Interviewer: Which surface does this antibody Fv cover on its target, a bacterial type II toxin-antitoxin system RelE/ParE family toxin?

Target: MKIIYKDTFVERFEKQLKYIAKNNPKSARKLKSELLQRIKSIPENPYLFRKSIYFENDSIRDLVHKGYTIVFRIHENQIELFGFIRFQEKPTD

Starting design: VH: QVQLQQSAAELARPGASVKMSCKASGYTFTGDEFHWVKQRPGQGLEWIGYISTYNGYKEYNQNFKDKTTLTADKSSSTAYMQLNSLTSEDSAVYYCAREDFVDDFEYWGQGTLVTVSA VL: DIVLTQSPASLAVSLGQRATISCRASESLTDDGVYFLNWFQQTPGQPPKLLIYGASILASGVPARFSGSGSGTDFSLNIHPMEEDDTAMYFCQQYFDDPFTFGGGTKLEIK

Designer: A largely helical face, where charged side chains surround P25 and L36. Numbering is sequential along each chain; H: and L: mark the heavy and light chains, and target residues have no prefix. Every structure and outcome here is computed, with nothing measured.

Interviewer: Should V to T at position L:34, with I to V at L:57, be avoided?

Designer: Not necessarily; the prediction is neutral. These CDR-L1 and CDR-L2 residues both lose Q37 but keep E34 and K40, respectively. L:Y53 now meets Q37, perhaps compensating. The start remains the working design.

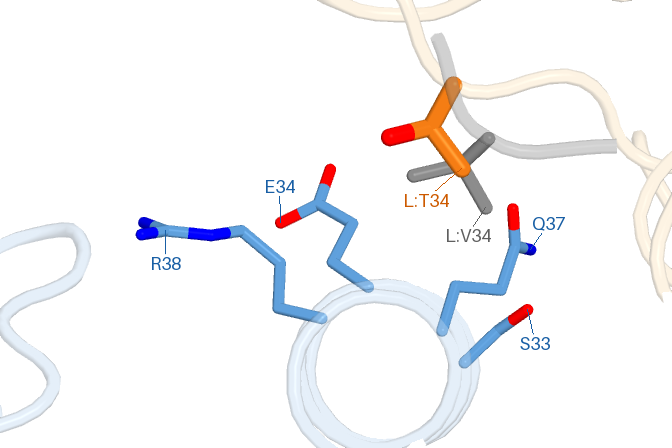
V to T at L:34 near E34 and Q37, with the old side chain gray, the new orange and target residues blue. Here and below, any dashes link polar atoms that lie close in one sampled model; a bond that most other predictions lack is treated as absent in the text.

Interviewer: Is the candidate with Y to W at H:50 and D to G at L:97 a poorer binder?

Designer: No, it is predicted to be equivalent. Either ring in CDR-H2 only grazes P25 and R29. CDR-L3 loses its salt bridge to K26, while H:E59 gains one to R29. Neither replacement stays.

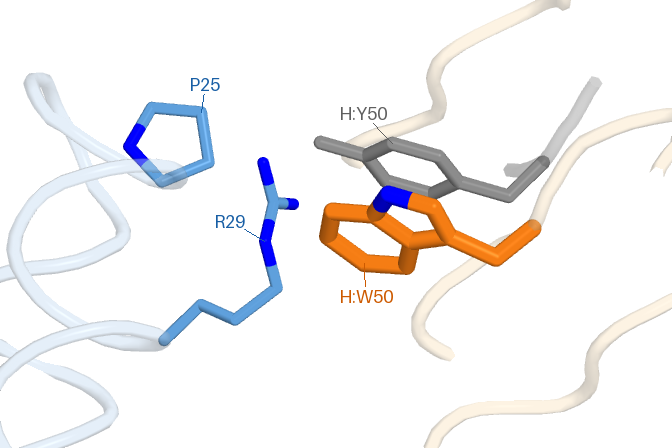
Y to W at H:50, with P25 and R29.

Interviewer: Does F to Y at H:29, with F to V at H:101, reduce binding?

Designer: No, predicted binding increases. In CDR-H1, where phenylalanine had no stable contact, tyrosine lies against V10, E11 and E14 and hydrogen-bonds to E11. In CDR-H3, H:101 moves from K32 and L36 to V10, F13 and E14. The pose shifts and neither replacement can take sole credit; both enter the working design.

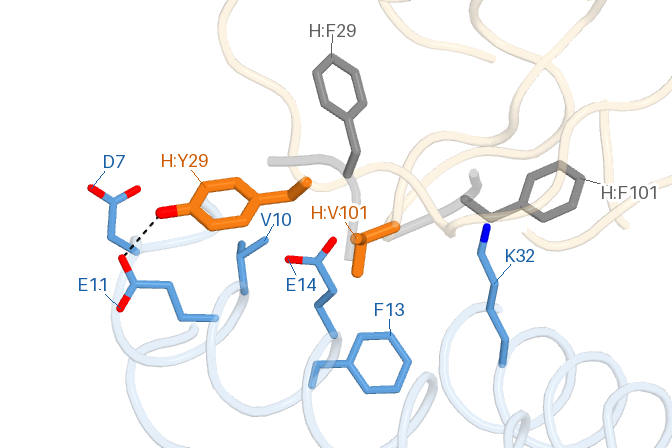
F to Y at H:29 and F to V at H:101 near V10, E11, F13 and E14, with the old binder overlaid on the new pose.

Interviewer: Imagine changing only G to Y at H:31. How would affinity compare?

Designer: Predicted affinity is far higher. Glycine made no lasting contact; tyrosine rests against E14, L17, K18 and K32, and its backbone bonds to E14. Neighbouring H:T30 gains hydrogen bonds to E14 and K18. Covering leucine and the lysines' greasy stems probably outweighs the lost links to E11 and from H:D32 to K18. This carries forward.

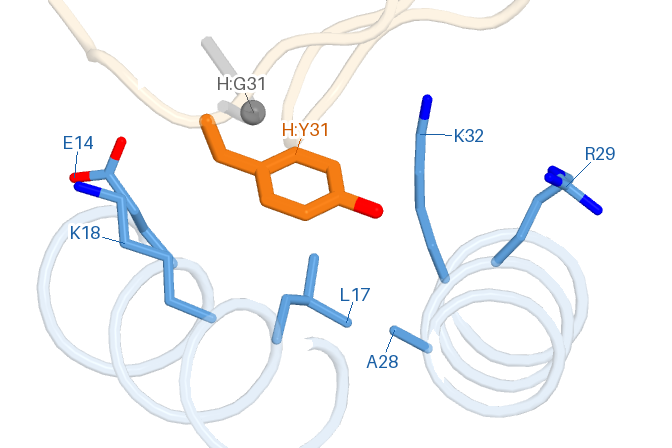
G to Y at H:31, with E14, L17, K18 and K32.

Interviewer: Should Y to D at H:29, with D to K at H:103, be avoided?

Designer: Yes, predicted binding drops sharply. H:D29 keeps V10 but loses E14 and brings negative charge near D7. H:K103 retains the backbone bond to K32, though its charge may suit that lysine poorly. H:E33's salt bridge to R29 also goes. Both are discarded.

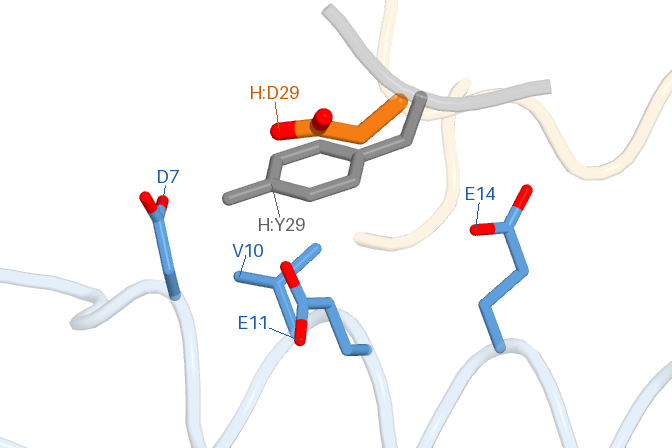
Y to D at H:29, with D7, V10 and E14.

Interviewer: Is the candidate with D to N at H:100 and D to I at L:31 a poorer binder?

Designer: No, the model rates it equivalent. H:100 bonds to K32 through its backbone, which asparagine preserves. L:31 loses both a salt bridge to K30 and an unfavorable closeness to E34, which may cancel. The working design stands.

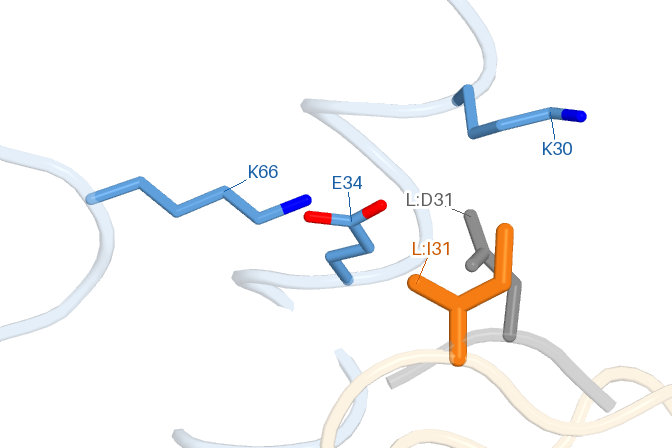
D to I at L:31, with K30, E34 and K66.

Interviewer: Does V to A at L:34, with Y to S at L:35, reduce binding?

Designer: No, predicted binding holds. Alanine still reaches E34 and serine keeps the backbone bond to Q37, so bulk seems unnecessary here. Neither is adopted.

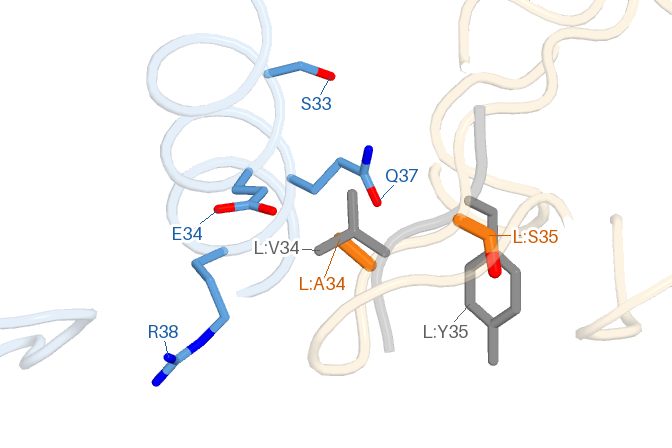
V to A at L:34 and Y to S at L:35, with E34 and Q37.

Interviewer: Suppose the only differences are Y to F at H:31 and V to T at L:34. What happens to affinity?

Designer: It is predicted to be lower. Without the hydroxyl, the ring keeps L17 and K18 and reaches A21, but no longer leans on E14 or K32. L:T34 adds a hydrogen bond to R38. That threonine appeared in a neutral pair earlier, so I suspect phenylalanine, without proof. Neither stays.

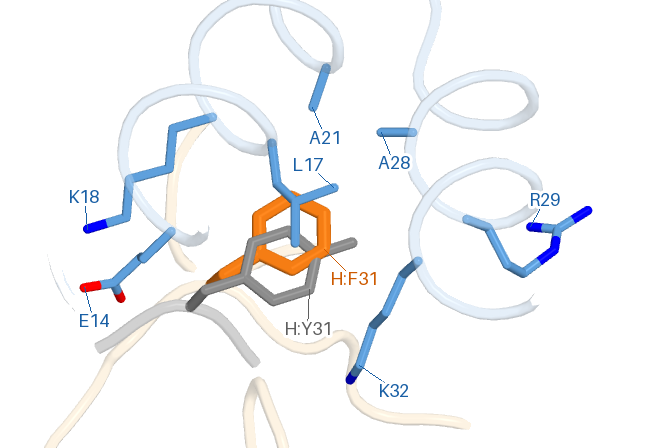
Y to F at H:31, with E14, L17, K18, A21 and K32.

Interviewer: Should Y to D at H:54, with Y to E at L:35, be avoided?

Designer: Yes, predicted binding falls steeply. H:Y54 lay along K18; the short aspartate hardly reaches it, despite the complementary charge. L:E35 loses the backbone bond to Q37, and H:T30 loses its bonds to E14 and K18. Either replacement could be responsible, and both are dropped.

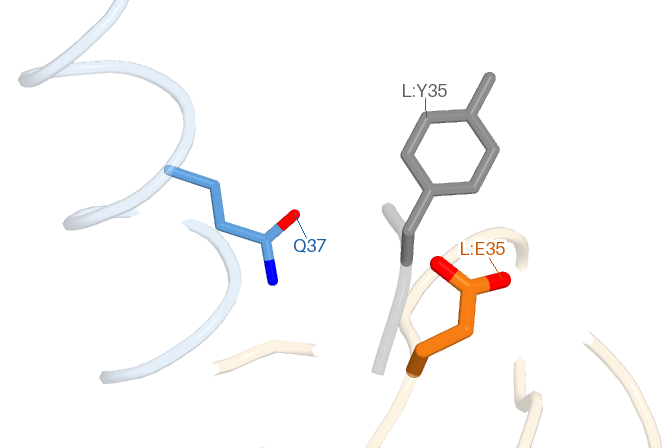
Y to E at L:35, with Q37.

Interviewer: Is the candidate with just D to G at L:97 a poorer binder?

Designer: No, an equivalent one in the prediction. The K26 salt bridge disappears while L:Y53 gains contacts with S33, L36 and Q37. The bridge seems dispensable, as solvent-exposed ones often are. The working design is unchanged.

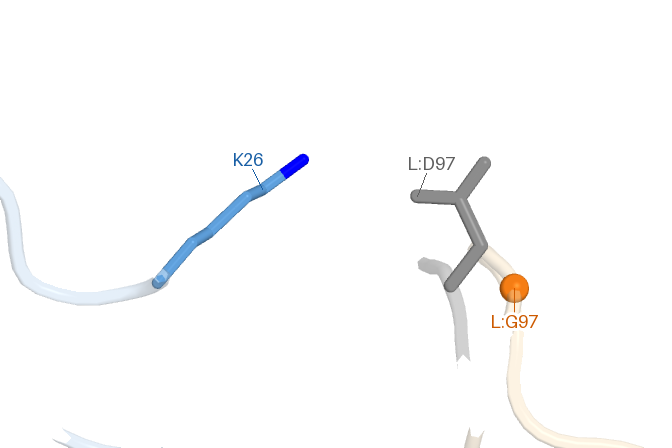
D to G at L:97, with K26.

Interviewer: Does Y to K at H:29, with D to Y at L:97, reduce binding?

Designer: Yes, predicted binding is greatly reduced. Lysine only brushes V10 and E14, where the ring sat snugly, and nearby H:T30 and H:Y31 lose contacts. L:Y97 gives up K26, but glycine did that harmlessly, so H:29 is the likelier cause. Neither is kept.

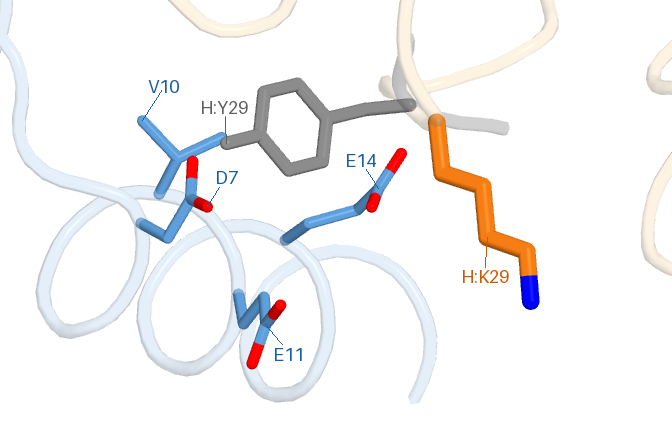
Y to K at H:29, with V10 and E14.

Interviewer: Picture Y to S at H:31 with E to I at H:33. How does affinity compare?

Designer: Far lower affinity is predicted. Serine holds none of tyrosine's contacts, and isoleucine touches R29 but cannot replace glutamate's salt bridge. Both losses plausibly matter, so the working design stands.

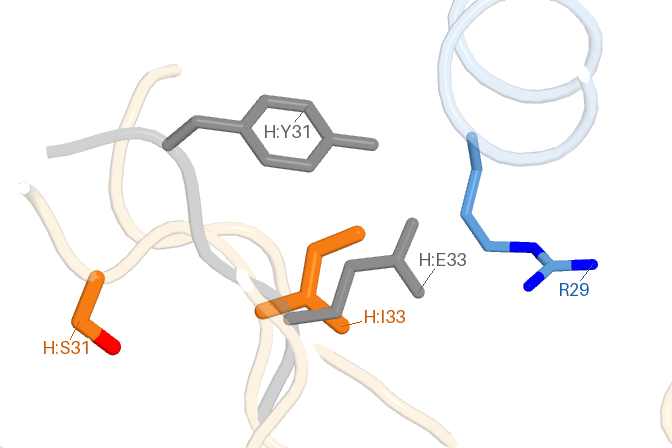
Y to S at H:31 and E to I at H:33 near R29, with the old binder overlaid on the new pose.

Interviewer: Should V to L at H:102, with Y to W at L:53, be avoided?

Designer: No, the pair boosts predicted binding. The longer leucine keeps Y5 and adds V10. In the framework, tryptophan extends tyrosine's K40 contact across L36 and Q37, and L:D32 gains a salt bridge to R38. More buried nonpolar surface probably helps, though the shares are unknown. Both carry forward.

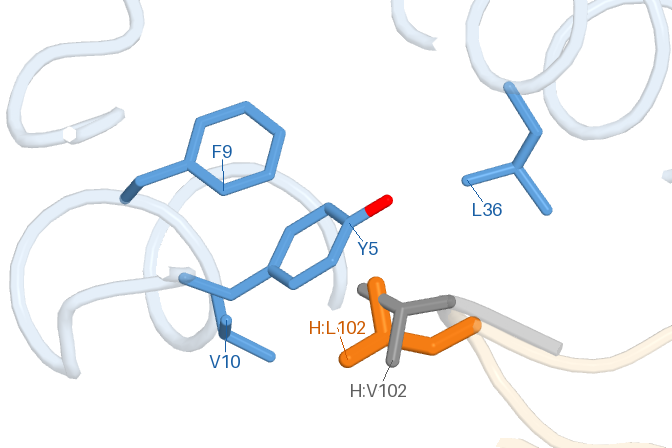
V to L at H:102, with Y5, V10 and L36.

Interviewer: Is the candidate with T to N at H:30 and Y to V at L:35 a poorer binder?

Designer: Yes, it is predicted to be poorer. The backbone bonds to E14 and Q37 survive, but asparagine lacks threonine's hydrogen bond to K18, and L:D32 swaps its R38 salt bridge for K66. Either change may contribute. Neither replacement stays.

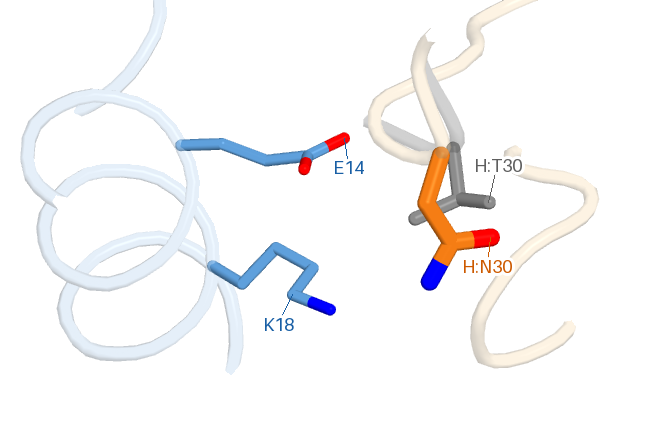
T to N at H:30, with E14 and K18.

Interviewer: Does Y to E at H:29, with Y to H at H:54, reduce binding?

Designer: Yes, predicted binding declines. Glutamate abandons V10 and scarcely meets E14, while histidine still lies against K18. Light-chain salt bridges to K30 and R38 also vanish. The lost ring at H:29 seems the stronger suspect, and the pair is dropped.

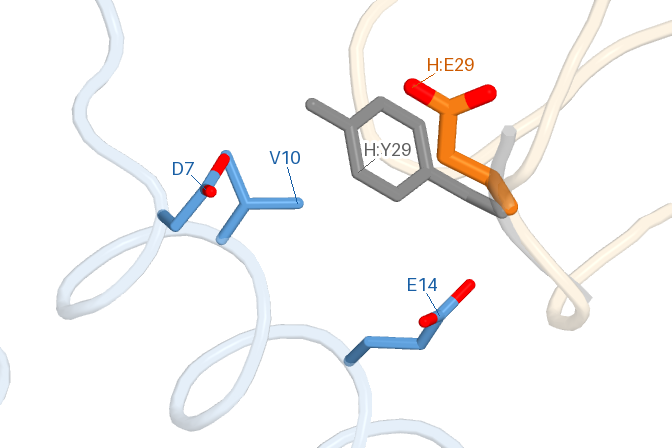
Y to E at H:29, with D7, V10 and E14.

Interviewer: Which design comes out best?

Designer: The one carrying H:Y29, H:Y31, H:V101, H:L102 and L:W53. Its modelled interface is confident, and it is predicted to bind far better than the start.

Final design: VH: QVQLQQSAAELARPGASVKMSCKASGYTYTYDEFHWVKQRPGQGLEWIGYISTYNGYKEYNQNFKDKTTLTADKSSSTAYMQLNSLTSEDSAVYYCAREDVLDDFEYWGQGTLVTVSA VL: DIVLTQSPASLAVSLGQRATISCRASESLTDDGVYFLNWFQQTPGQPPKLLIWGASILASGVPARFSGSGSGTDFSLNIHPMEEDDTAMYFCQQYFDDPFTFGGGTKLEIK

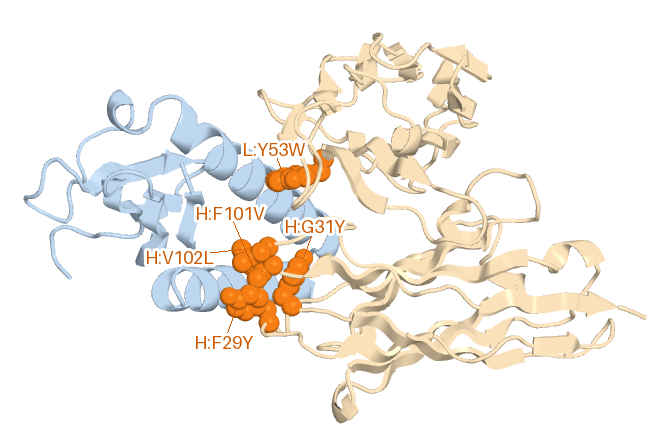
The final complex, with target pale blue, binder pale orange and side chains changed from the start as orange spheres.

Interviewer: What does this target want from a binder?

Designer: The predictions favor rings and nonpolar side chains along the helix from V10 to K18. Tyrosine at H:31 has the clearest support, joined by H:Y29, H:V101, H:L102 and H:Y54, with H:T30 hydrogen-bonding to K18. They also favor a broad ring at L:53 over L36, Q37 and K40, and retain acids at H:33, H:99 and H:104 facing R29 and K32. L:34 and L:97 tolerate small residues.

They argue against shrinking H:31 or putting either charge at H:29, and possibly against acids at H:54 or L:35, though all those warnings come from paired replacements.